# A minibinder against a Haloferax rhodanese-like protein

The target is a rhodanese-like domain-containing protein from Haloferax.

Target sequence: MDSEISPEKVAERLDSDDPPLVVDVSTPPEFALKHIPGSLNVPLSDLYSHLDRLSEADHIVTVCPRGEASLQAVRLLSAYEGTNDATIESMAGGLDAWDGPLESDADD

Starting binder: SEKDENRLIDLITEFLKAAKKGGPKSPEARKVLRKILKQLEKMGKTAEEREEILYYKILPGIKPGPKRDEYEEAFKEELKKFNN

Folding the sequences together gives this model.
Amino acid sequence: MDSEISPEKVAERLDSDDPPLVVDVSTPPEFALKHIPGSLNVPLSDLYSHLDRLSEADHIVTVCPRGEASLQAVRLLSAYEGTNDATIESMAGGLDAWDGPLESDADD
Amino acid sequence: SEKDENRLIDLITEFLKAAKKGGPKSPEARKVLRKILKQLEKMGKTAEEREEILYYKILPGIKPGPKRDEYEEAFKEELKKFNN
């Protein structure tokens, strides 16, 4: 239940030798506007149809703009037998609280 | 709607938790599965689309084996009941 992680800790882990898989559950337009470099976009509304693609990760950090949808994602992923052996955490406060690097795909 | 999509996600989560605890064919898991089917119908999903979601979106994420067979059996039984 206490499956949140601070943005500062996420940044620390991304610089480590064993970084987590960052799963951004934002809508595609939200993701295109800004996301953490290296993030995988799996919108929350589609997450249940992509659970098998996440089954090989040992550490997953879910992210969204405000930190609410990513908590819902943690609950789904933690309940799903294919991903429940991973460490799954939601970045507290979402991208609104993120001070690290950001990438945009909407560069035109 | 976003409210309908969020409710669906919560119901799927509830089903998976119940299925882990008592199995996907348990009374508790099957009750939640019926709620999922009702929610999908409310969202405008056809009988074919509801079947696709269960068999081709949810089921493939369950590791192959006897446990997945139990999920498949529960899906089949509840779809049949719901579609009648």
């Amino acid at each position: 239940m206490d499956s949140e992680i601070s943005p500062e800790k996420v940044a620390e882990r991304l610089d480590s030798d064993d970084p987590p898989l960052v799963v951004d559950v934002s809508t595609p337009p939200e993701f295109a506007l800004k996301h953490i470099p290296g993030s995988l976009n799996v919108p929350l509304s589609d997450l249940y149809s992509h659970l098998d693609r996440l089954s090989e990760a040992d550490h997953i950090v879910t992210v969204c703009p405000r930190g609410e949808a990513s908590l819902q994602a943690v609950r789904l992923l933690s309940a799903y037998e294919g991903t429940n052996d991973a460490t799954i955490e939601s970045m507290a406060g979402g991208l609104d609280a993120w001070d690290g690097p950001l990438e945009s795909d909407a560069d035109d | 709607s976003e409210k309908d999509e969020n409710r669906l996600i919560d119901l799927i989560t509830e089903f998976l938790k119940a299925a882990k605890k008592g199995g996907p064919k348990s009374p508790e898991a099957r009750k939640v599965l019926r709620k999922i089917l009702k929610q999908l119908e409310k969202m405008g999903k056809t009988a074919e689309e509801r079947e696709e979601i269960l068999y081709y979106k949810i089921l493939p994420g369950i590791k192959p084996g006897p446990k997945r067979d139990e999920y498949e059996e529960a899906f089949k039984e509840e779809l049949k009941k719901f579609n009648n």

All structures and binding outcomes described here are predicted by computation, and none is measured.

## Helix 3, its adjoining loop and the face of helix 1

The first mutant changes I to A at position 53 and K to R at position 63. Binder I53, in helix 3, rests against target Y48, while K63, in a loop, only grazes target D85. The modelled interface is likely better than that of the starting design, and this mutant becomes the parent, the design on which further substitutions are made. A53 has no lasting target contact, whereas R63 packs against target E81 and hydrogen-bonds with it. Binder I9 shifts from target Y48 and Q72 toward L76, and the backbone of binder K57 gains a hydrogen bond to target Y80. The binder seems to settle differently, though this mutant alone cannot show which substitution is responsible.

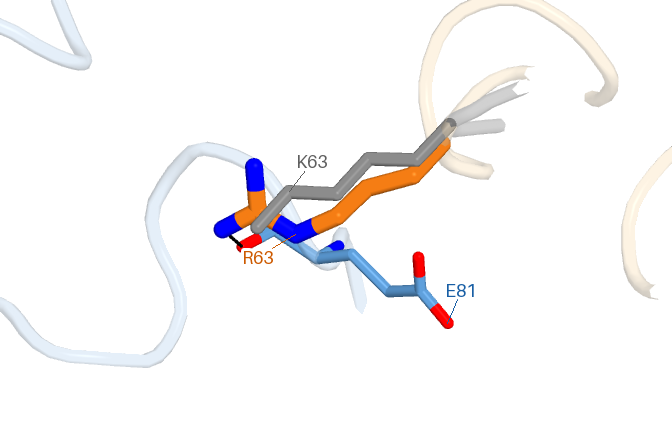
K to R at position 63 beside target E81, with the old binder laid onto the new pose; the old side chain is gray, the new one orange and target residues blue. Here and below, any dashes link polar atoms that lie close in one sampled model; the discussion ignores those that don't recur across predictions.

Next come T to S at position 13 and L to V at position 16, both in helix 1. T13 lies against target R75, and L16 against A79 and Y80. The predicted interaction is much weaker than the parent's, and no reliable bound arrangement emerges. Each substitution removes a carbon, so lost nonpolar packing at either site is a plausible cause.

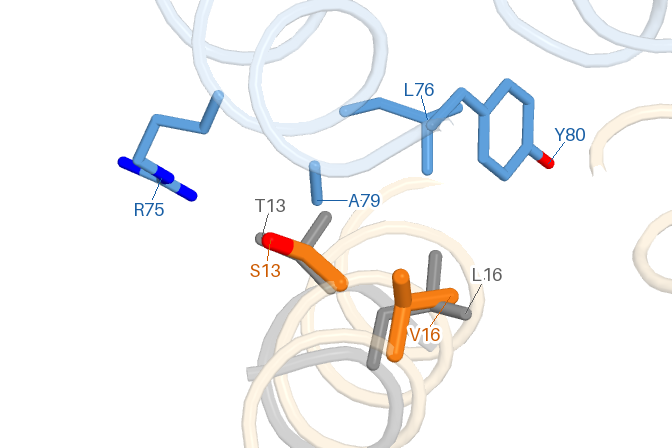
T to S at position 13 and L to V at position 16, with target R75, L76, A79 and Y80.

I to F at position 9 replaces a helix 1 side chain that fits against target L44 and L76. This variant is predicted to bind far worse, and its placement on the target is uncertain. A rigid aromatic ring may be too bulky for the space by the two leucines.

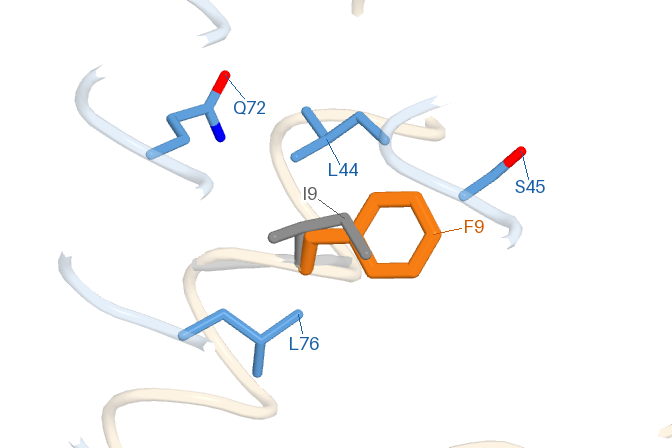
I to F at position 9, laid onto the parent's pose, with target L44, S45, Q72 and L76.

P to L at position 60 alters a loop residue that lightly brushes target Y48 and L51. Taken on its own, it is predicted to disfavor binding strongly, leaving no dependable model of the complex. Since the original contact is so light, proline may matter for the way its ring restrains the loop.

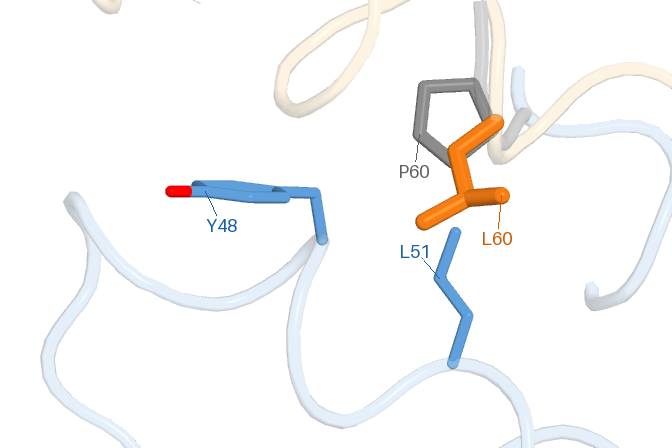
P to L at position 60, with target Y48 and L51.

Another mutant pairs T to A at position 13 with I to V at position 58. T13 contacts target R75, and I58, in helix 3, just reaches target Y80. The computed interface is likely much worse than the parent's. A13 touches R75 and L76, V58 makes no persistent contact, and the backbone of binder N6 loses its hydrogen bond to target Q72. Several contacts are gained, including a salt bridge from binder D10 to target R75, so the contacts do not readily explain the loss.

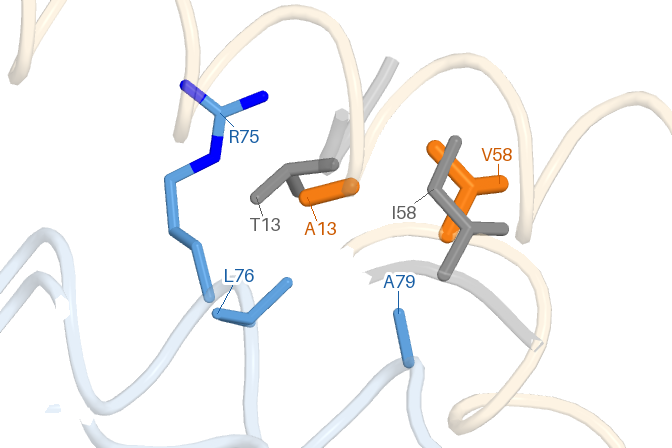
T to A at position 13 and I to V at position 58, with target R75, L76 and A79.

## Around target E81, A79 and Q72

R to K at position 63 restores the original lysine where arginine packs and hydrogen-bonds with target E81. The predicted interaction is neither stronger nor weaker, and the parent keeps R63. Lysine retains the packing and the hydrogen bond from its own backbone, losing only the bond to the backbone of E81. Either long basic residue seems to serve, which points to alanine at position 53 as the main source of the first mutant's gain.

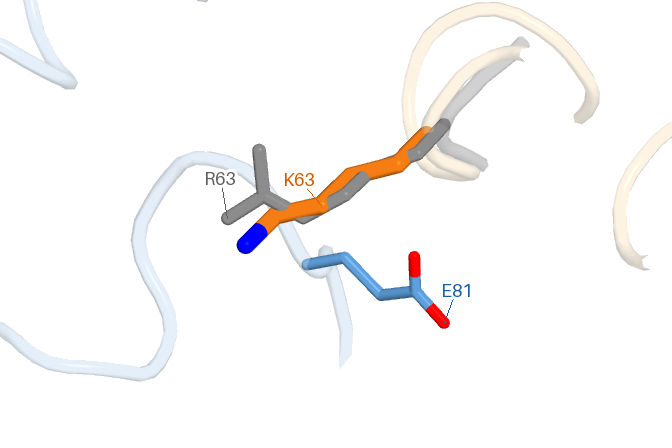
R to K at position 63, with target E81.

L to P at position 16 replaces the leucine lying on target A79 and Y80. The mutant is expected to bind far worse and has no convincing docked position. Proline lacks both leucine's reach and a backbone amide hydrogen, so it may disrupt the packing and helix 1 together.

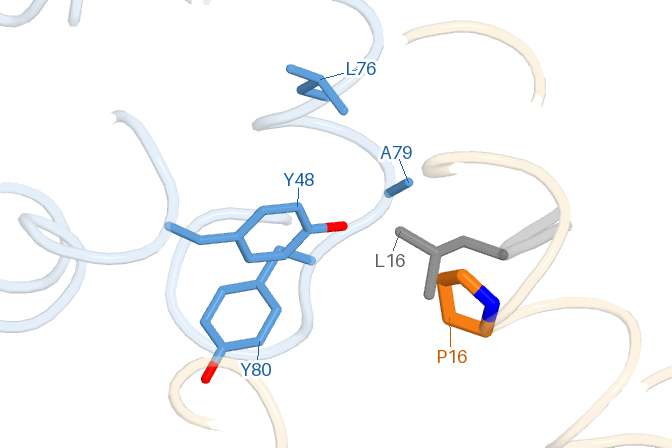
L to P at position 16, with target Y48, L76, A79 and Y80.

N to L at position 6 concerns a helix 1 residue that packs against target Q72 and hydrogen-bonds to it through the backbone. By itself, the substitution appears in the model to disfavor binding. L6 preserves both contacts, so the cause is not evident, although a nonpolar side chain may be a poor neighbor for the glutamine amide.

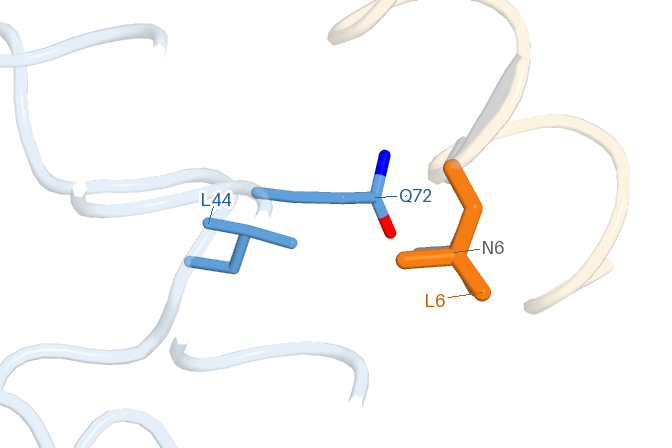
N to L at position 6, with target L44 and Q72.

K to P at position 57 is combined with G to Y at position 61. K57, in helix 3, packs on target Y48 and hydrogen-bonds to S45 and Y80, while the loop residue G61 forms a backbone-to-backbone hydrogen bond with target E81. The modelled interface is likely far poorer than the parent's. P57 keeps only the Y48 contact. Y61 spreads across target Y48, L51, L76 and Y80 and bonds to the Y48 backbone, but binder I9 loses target L76 and binder L16 loses target Y80. The tyrosine may displace helix 1, or the proline may distort helix 3.

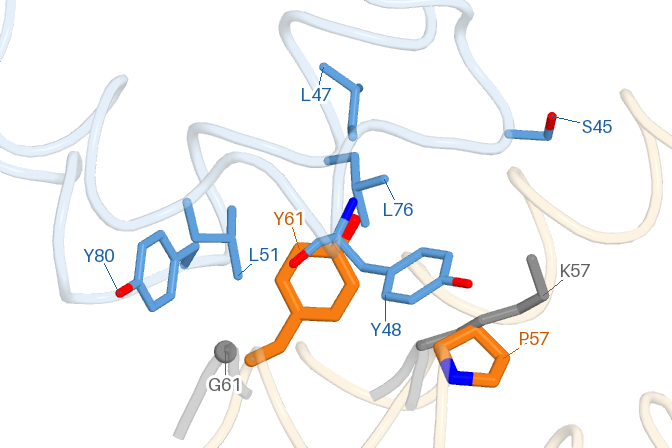
K to P at position 57 and G to Y at position 61, with target S45, Y48, L51, L76 and Y80.

K to L at position 20 changes a helix 1 residue that only skims target N84. Relative to the parent, the predicted interaction is much weaker. L20 does pack against target A79 and E81, but it puts a nonpolar group beside a carboxylate, where lysine's positive charge is presumably a better match.

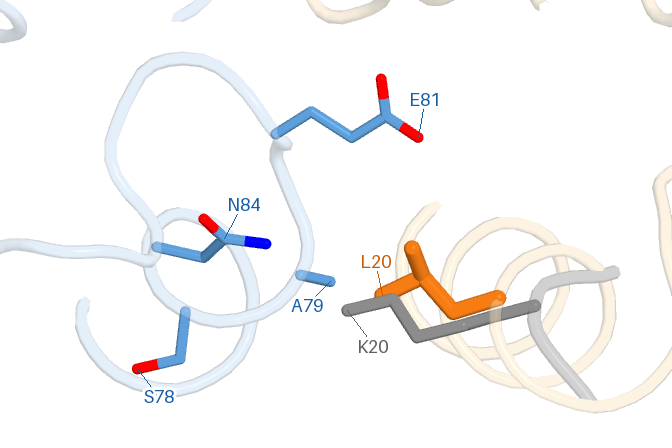
K to L at position 20, with target S78, A79, E81 and N84.

N to S at position 6 returns to the asparagine that packs on target Q72 and bonds to it through the backbone. This variant is predicted to bind better, and it becomes the parent. S6 keeps the backbone bond and trades the packing for a side-chain hydrogen bond to Q72. Together with the leucine result, this suggests that the site prefers a small polar partner for the glutamine.

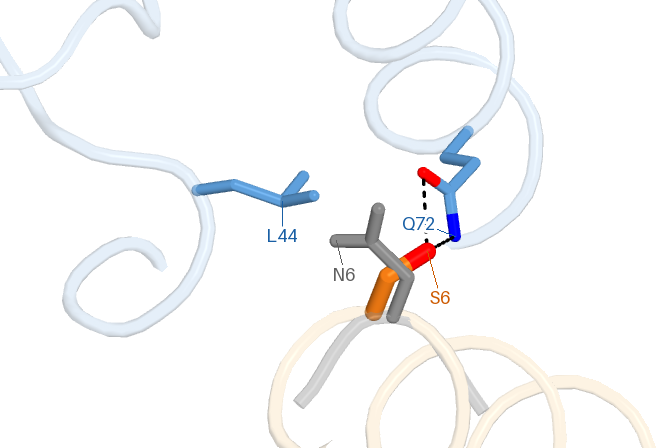
N to S at position 6, with target L44 and Q72.

## The patch around target Y48 and Y80

One mutant carries L to T at position 16 and G to S at position 61. L16 covers target A79 and Y80, and G61 has its backbone bond with target E81. Together the substitutions are predicted to disfavor binding strongly, and the complex cannot be modelled with confidence. Threonine is shorter and more polar than leucine, and serine may resist a loop shape open to glycine, so either could contribute.

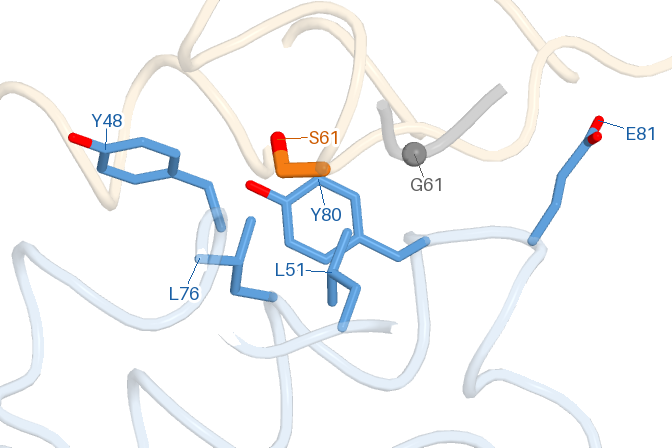
G to S at position 61, laid onto the parent's pose, with target Y48, L51, L76, Y80 and E81.

L to V at position 16 now appears with P to S at position 60. The leucine contacts target A79 and Y80, and the proline grazes Y48 and L51. The computed interface is likely much worse than the parent's. V16 reaches A79 but not Y80, S60 remains in marginal contact, and binder Y56 comes to rest on target Y48. Valine may be too short, though a looser loop could also be to blame.

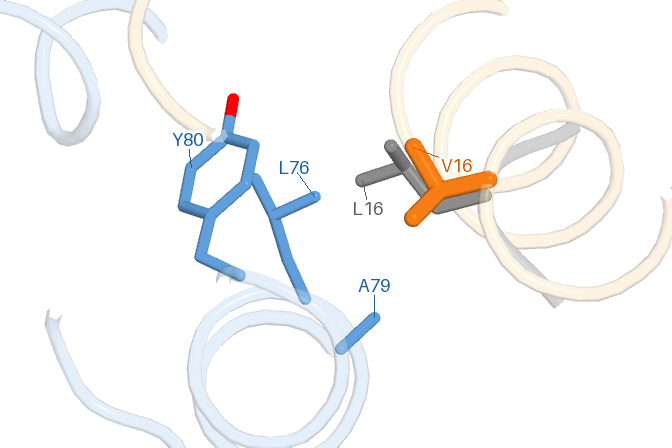
L to V at position 16, with target L76, A79 and Y80.

K to Y at position 20 is paired with K to I at position 57. K20 lightly touches target S78, A79 and N84, while K57 lies on target Y48 and bonds through its backbone to Y80. The predicted interaction is far weaker, with no trustworthy binding geometry. Both sites lose a flexible, positively charged side chain, which may be costly against this acidic target, but their effects cannot be separated.

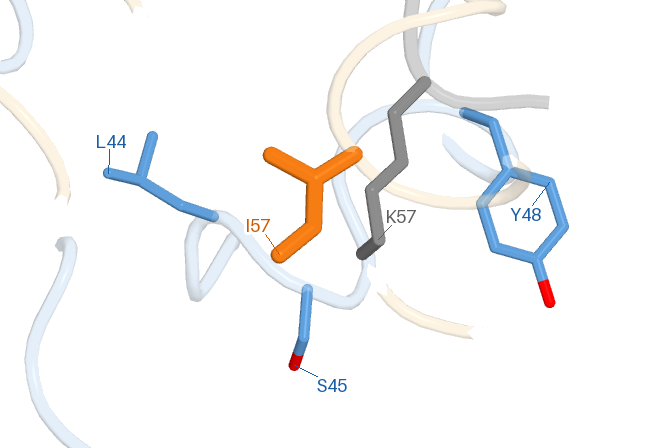
K to I at position 57, with target L44, S45 and Y48.

I to L at position 58 alters the helix 3 residue at the fringe of target Y80. The mutant is predicted to bind better and is carried forward as the parent. L58 itself has no stable target contact. However, binder I12 and T13 now pack on target L76, and binder Y56 on target Y48, while the backbones of binder G61 and R63 lose their bonds to target E81. The benefit seems indirect, perhaps from leucine adjusting how the binder's helices sit together.

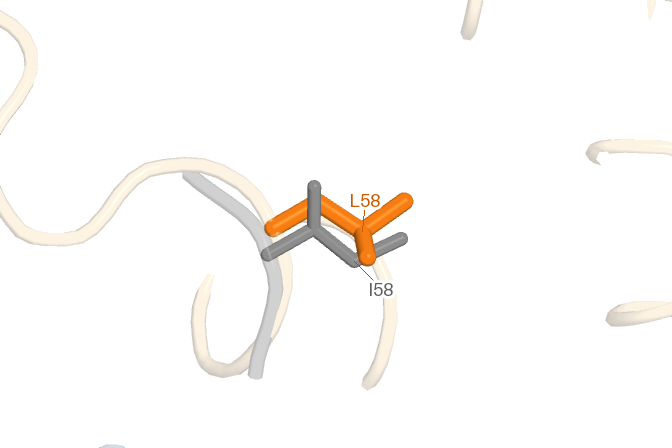
I to L at position 58, with no target residue near enough to be drawn.

## The rim and the nonpolar center

I to L at position 62 comes with K to L at position 67. The loop residue I62 scarcely meets target E81, while K67, in helix 4, forms a salt bridge with it. The pair is predicted to be roughly neutral for binding, and the parent is retained. L62 stays peripheral and L67 loses the contact, but binder K20 takes up a salt bridge with E81, which may compensate.

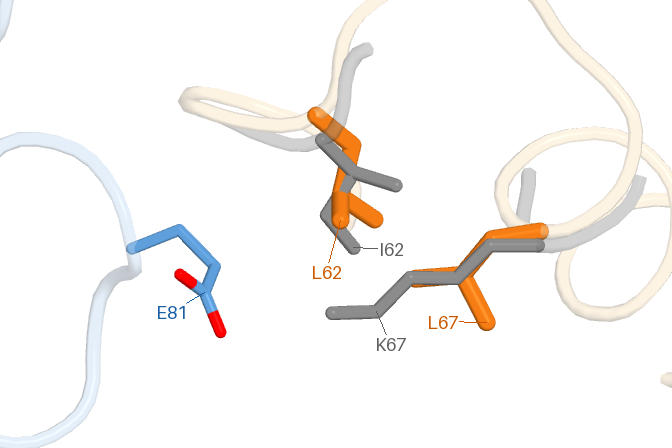
I to L at position 62 and K to L at position 67, with target E81.

I to L at position 9 is joined by P to D at position 60. I9 contacts target L44 and L76, and in this parent P60 packs against Y48, L51 and Y80. The modelled interface is likely far worse than the parent's. L9 keeps only L44, D60 has no sustained contact, and binder I12 and T13 both lose target L76. A changed side-chain shape at position 9 or a charge facing the nonpolar patch could each loosen the fit.

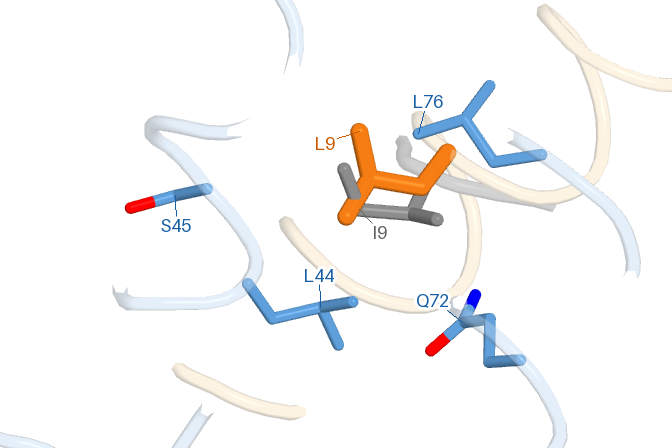
I to L at position 9, with target L44, S45, Q72 and L76.

E to H at position 5 changes a helix 1 residue in glancing contact with target S45. The predicted interaction is much weaker than the parent's. H5 packs on S45, and helix 1 gains contacts with target Q72, Y48 and A79. Meanwhile binder I12 loses target L76, binder Y56 loses target Y48, and binder K57 loses its bond to target Y80. The ring may nudge the binder into a less favorable position.

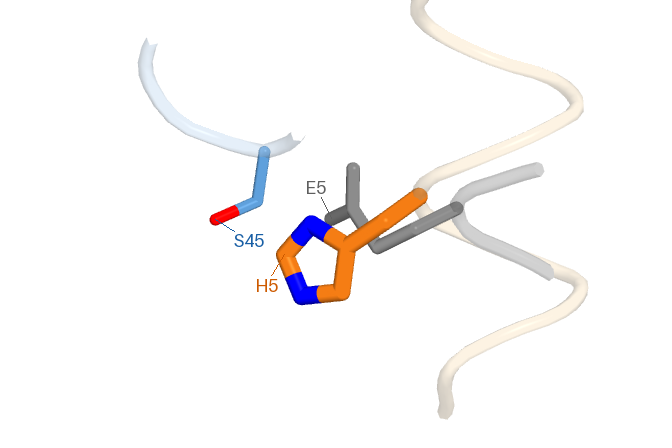
E to H at position 5, with target S45.

L to M at position 16 puts an unbranched side chain in place of the leucine on target A79 and Y80. This variant is expected to bind far worse. M16 keeps both contacts, and the only one lost is between binder P60 and target Y80. That is little to explain so large a drop, but flexible methionine may support this junction less well than leucine.

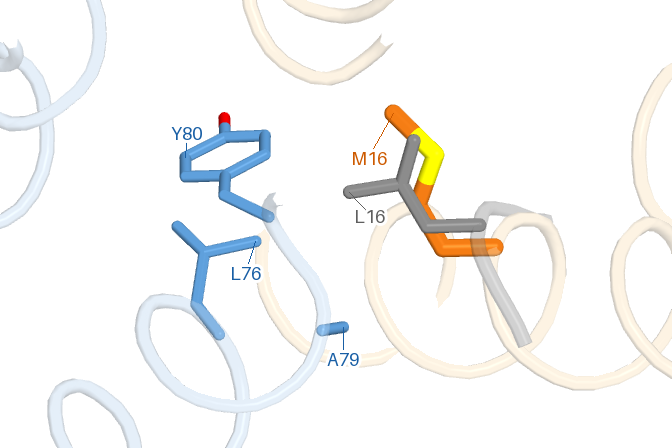
L to M at position 16, with target L76, A79 and Y80.

## The resulting interface

The best design carries N to S at position 6, I to A at position 53, I to L at position 58 and K to R at position 63. Its interface is modelled with confidence, and it is predicted to bind far better than the starting design.

Final binder: SEKDESRLIDLITEFLKAAKKGGPKSPEARKVLRKILKQLEKMGKTAEEREEALYYKLLPGIRPGPKRDEYEEAFKEELKKFNN

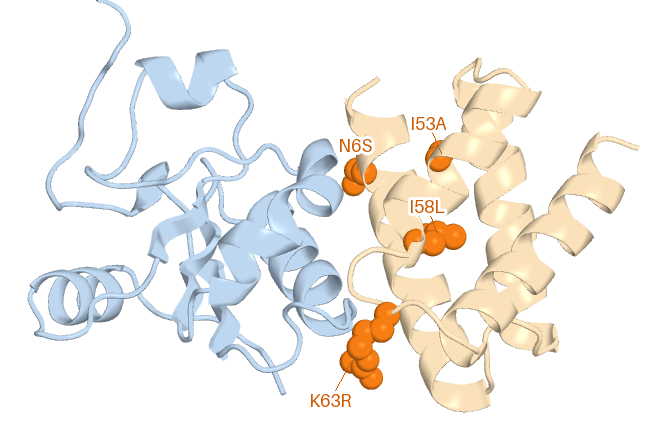
The final complex, with the target in pale blue, the binder in pale orange and side chains that differ from the start as orange spheres.

The predictions favor closely fitted side chains along helix 1: I9 on target L44 and L76, I12 on L76, T13 on R75 and L76, and L16 on A79 and Y80. Leucine at position 16 seems especially hard to replace. Binder Y56, K57 and P60 cover target Y48, with the proline also reaching target L51 and Y80. Behind these contacts, the models favor alanine at position 53 and leucine at position 58, though neither steadily touches the target.

At the rim, the predictions favor a small hydrogen-bonding residue at position 6, which joins binder D10 in engaging target Q72. They also favor lysine at position 20 and a positive charge near target E81, while position 63 accepts either lysine or arginine. They argue against rings at positions 5 and 9, leucine at positions 6 and 20, proline within helix 1 and replacement of P60. G61 is best left alone too, although it is changed only alongside other substitutions. Added contacts are no assurance of better predicted binding, particularly when they come at the expense of those on target L76 and Y80.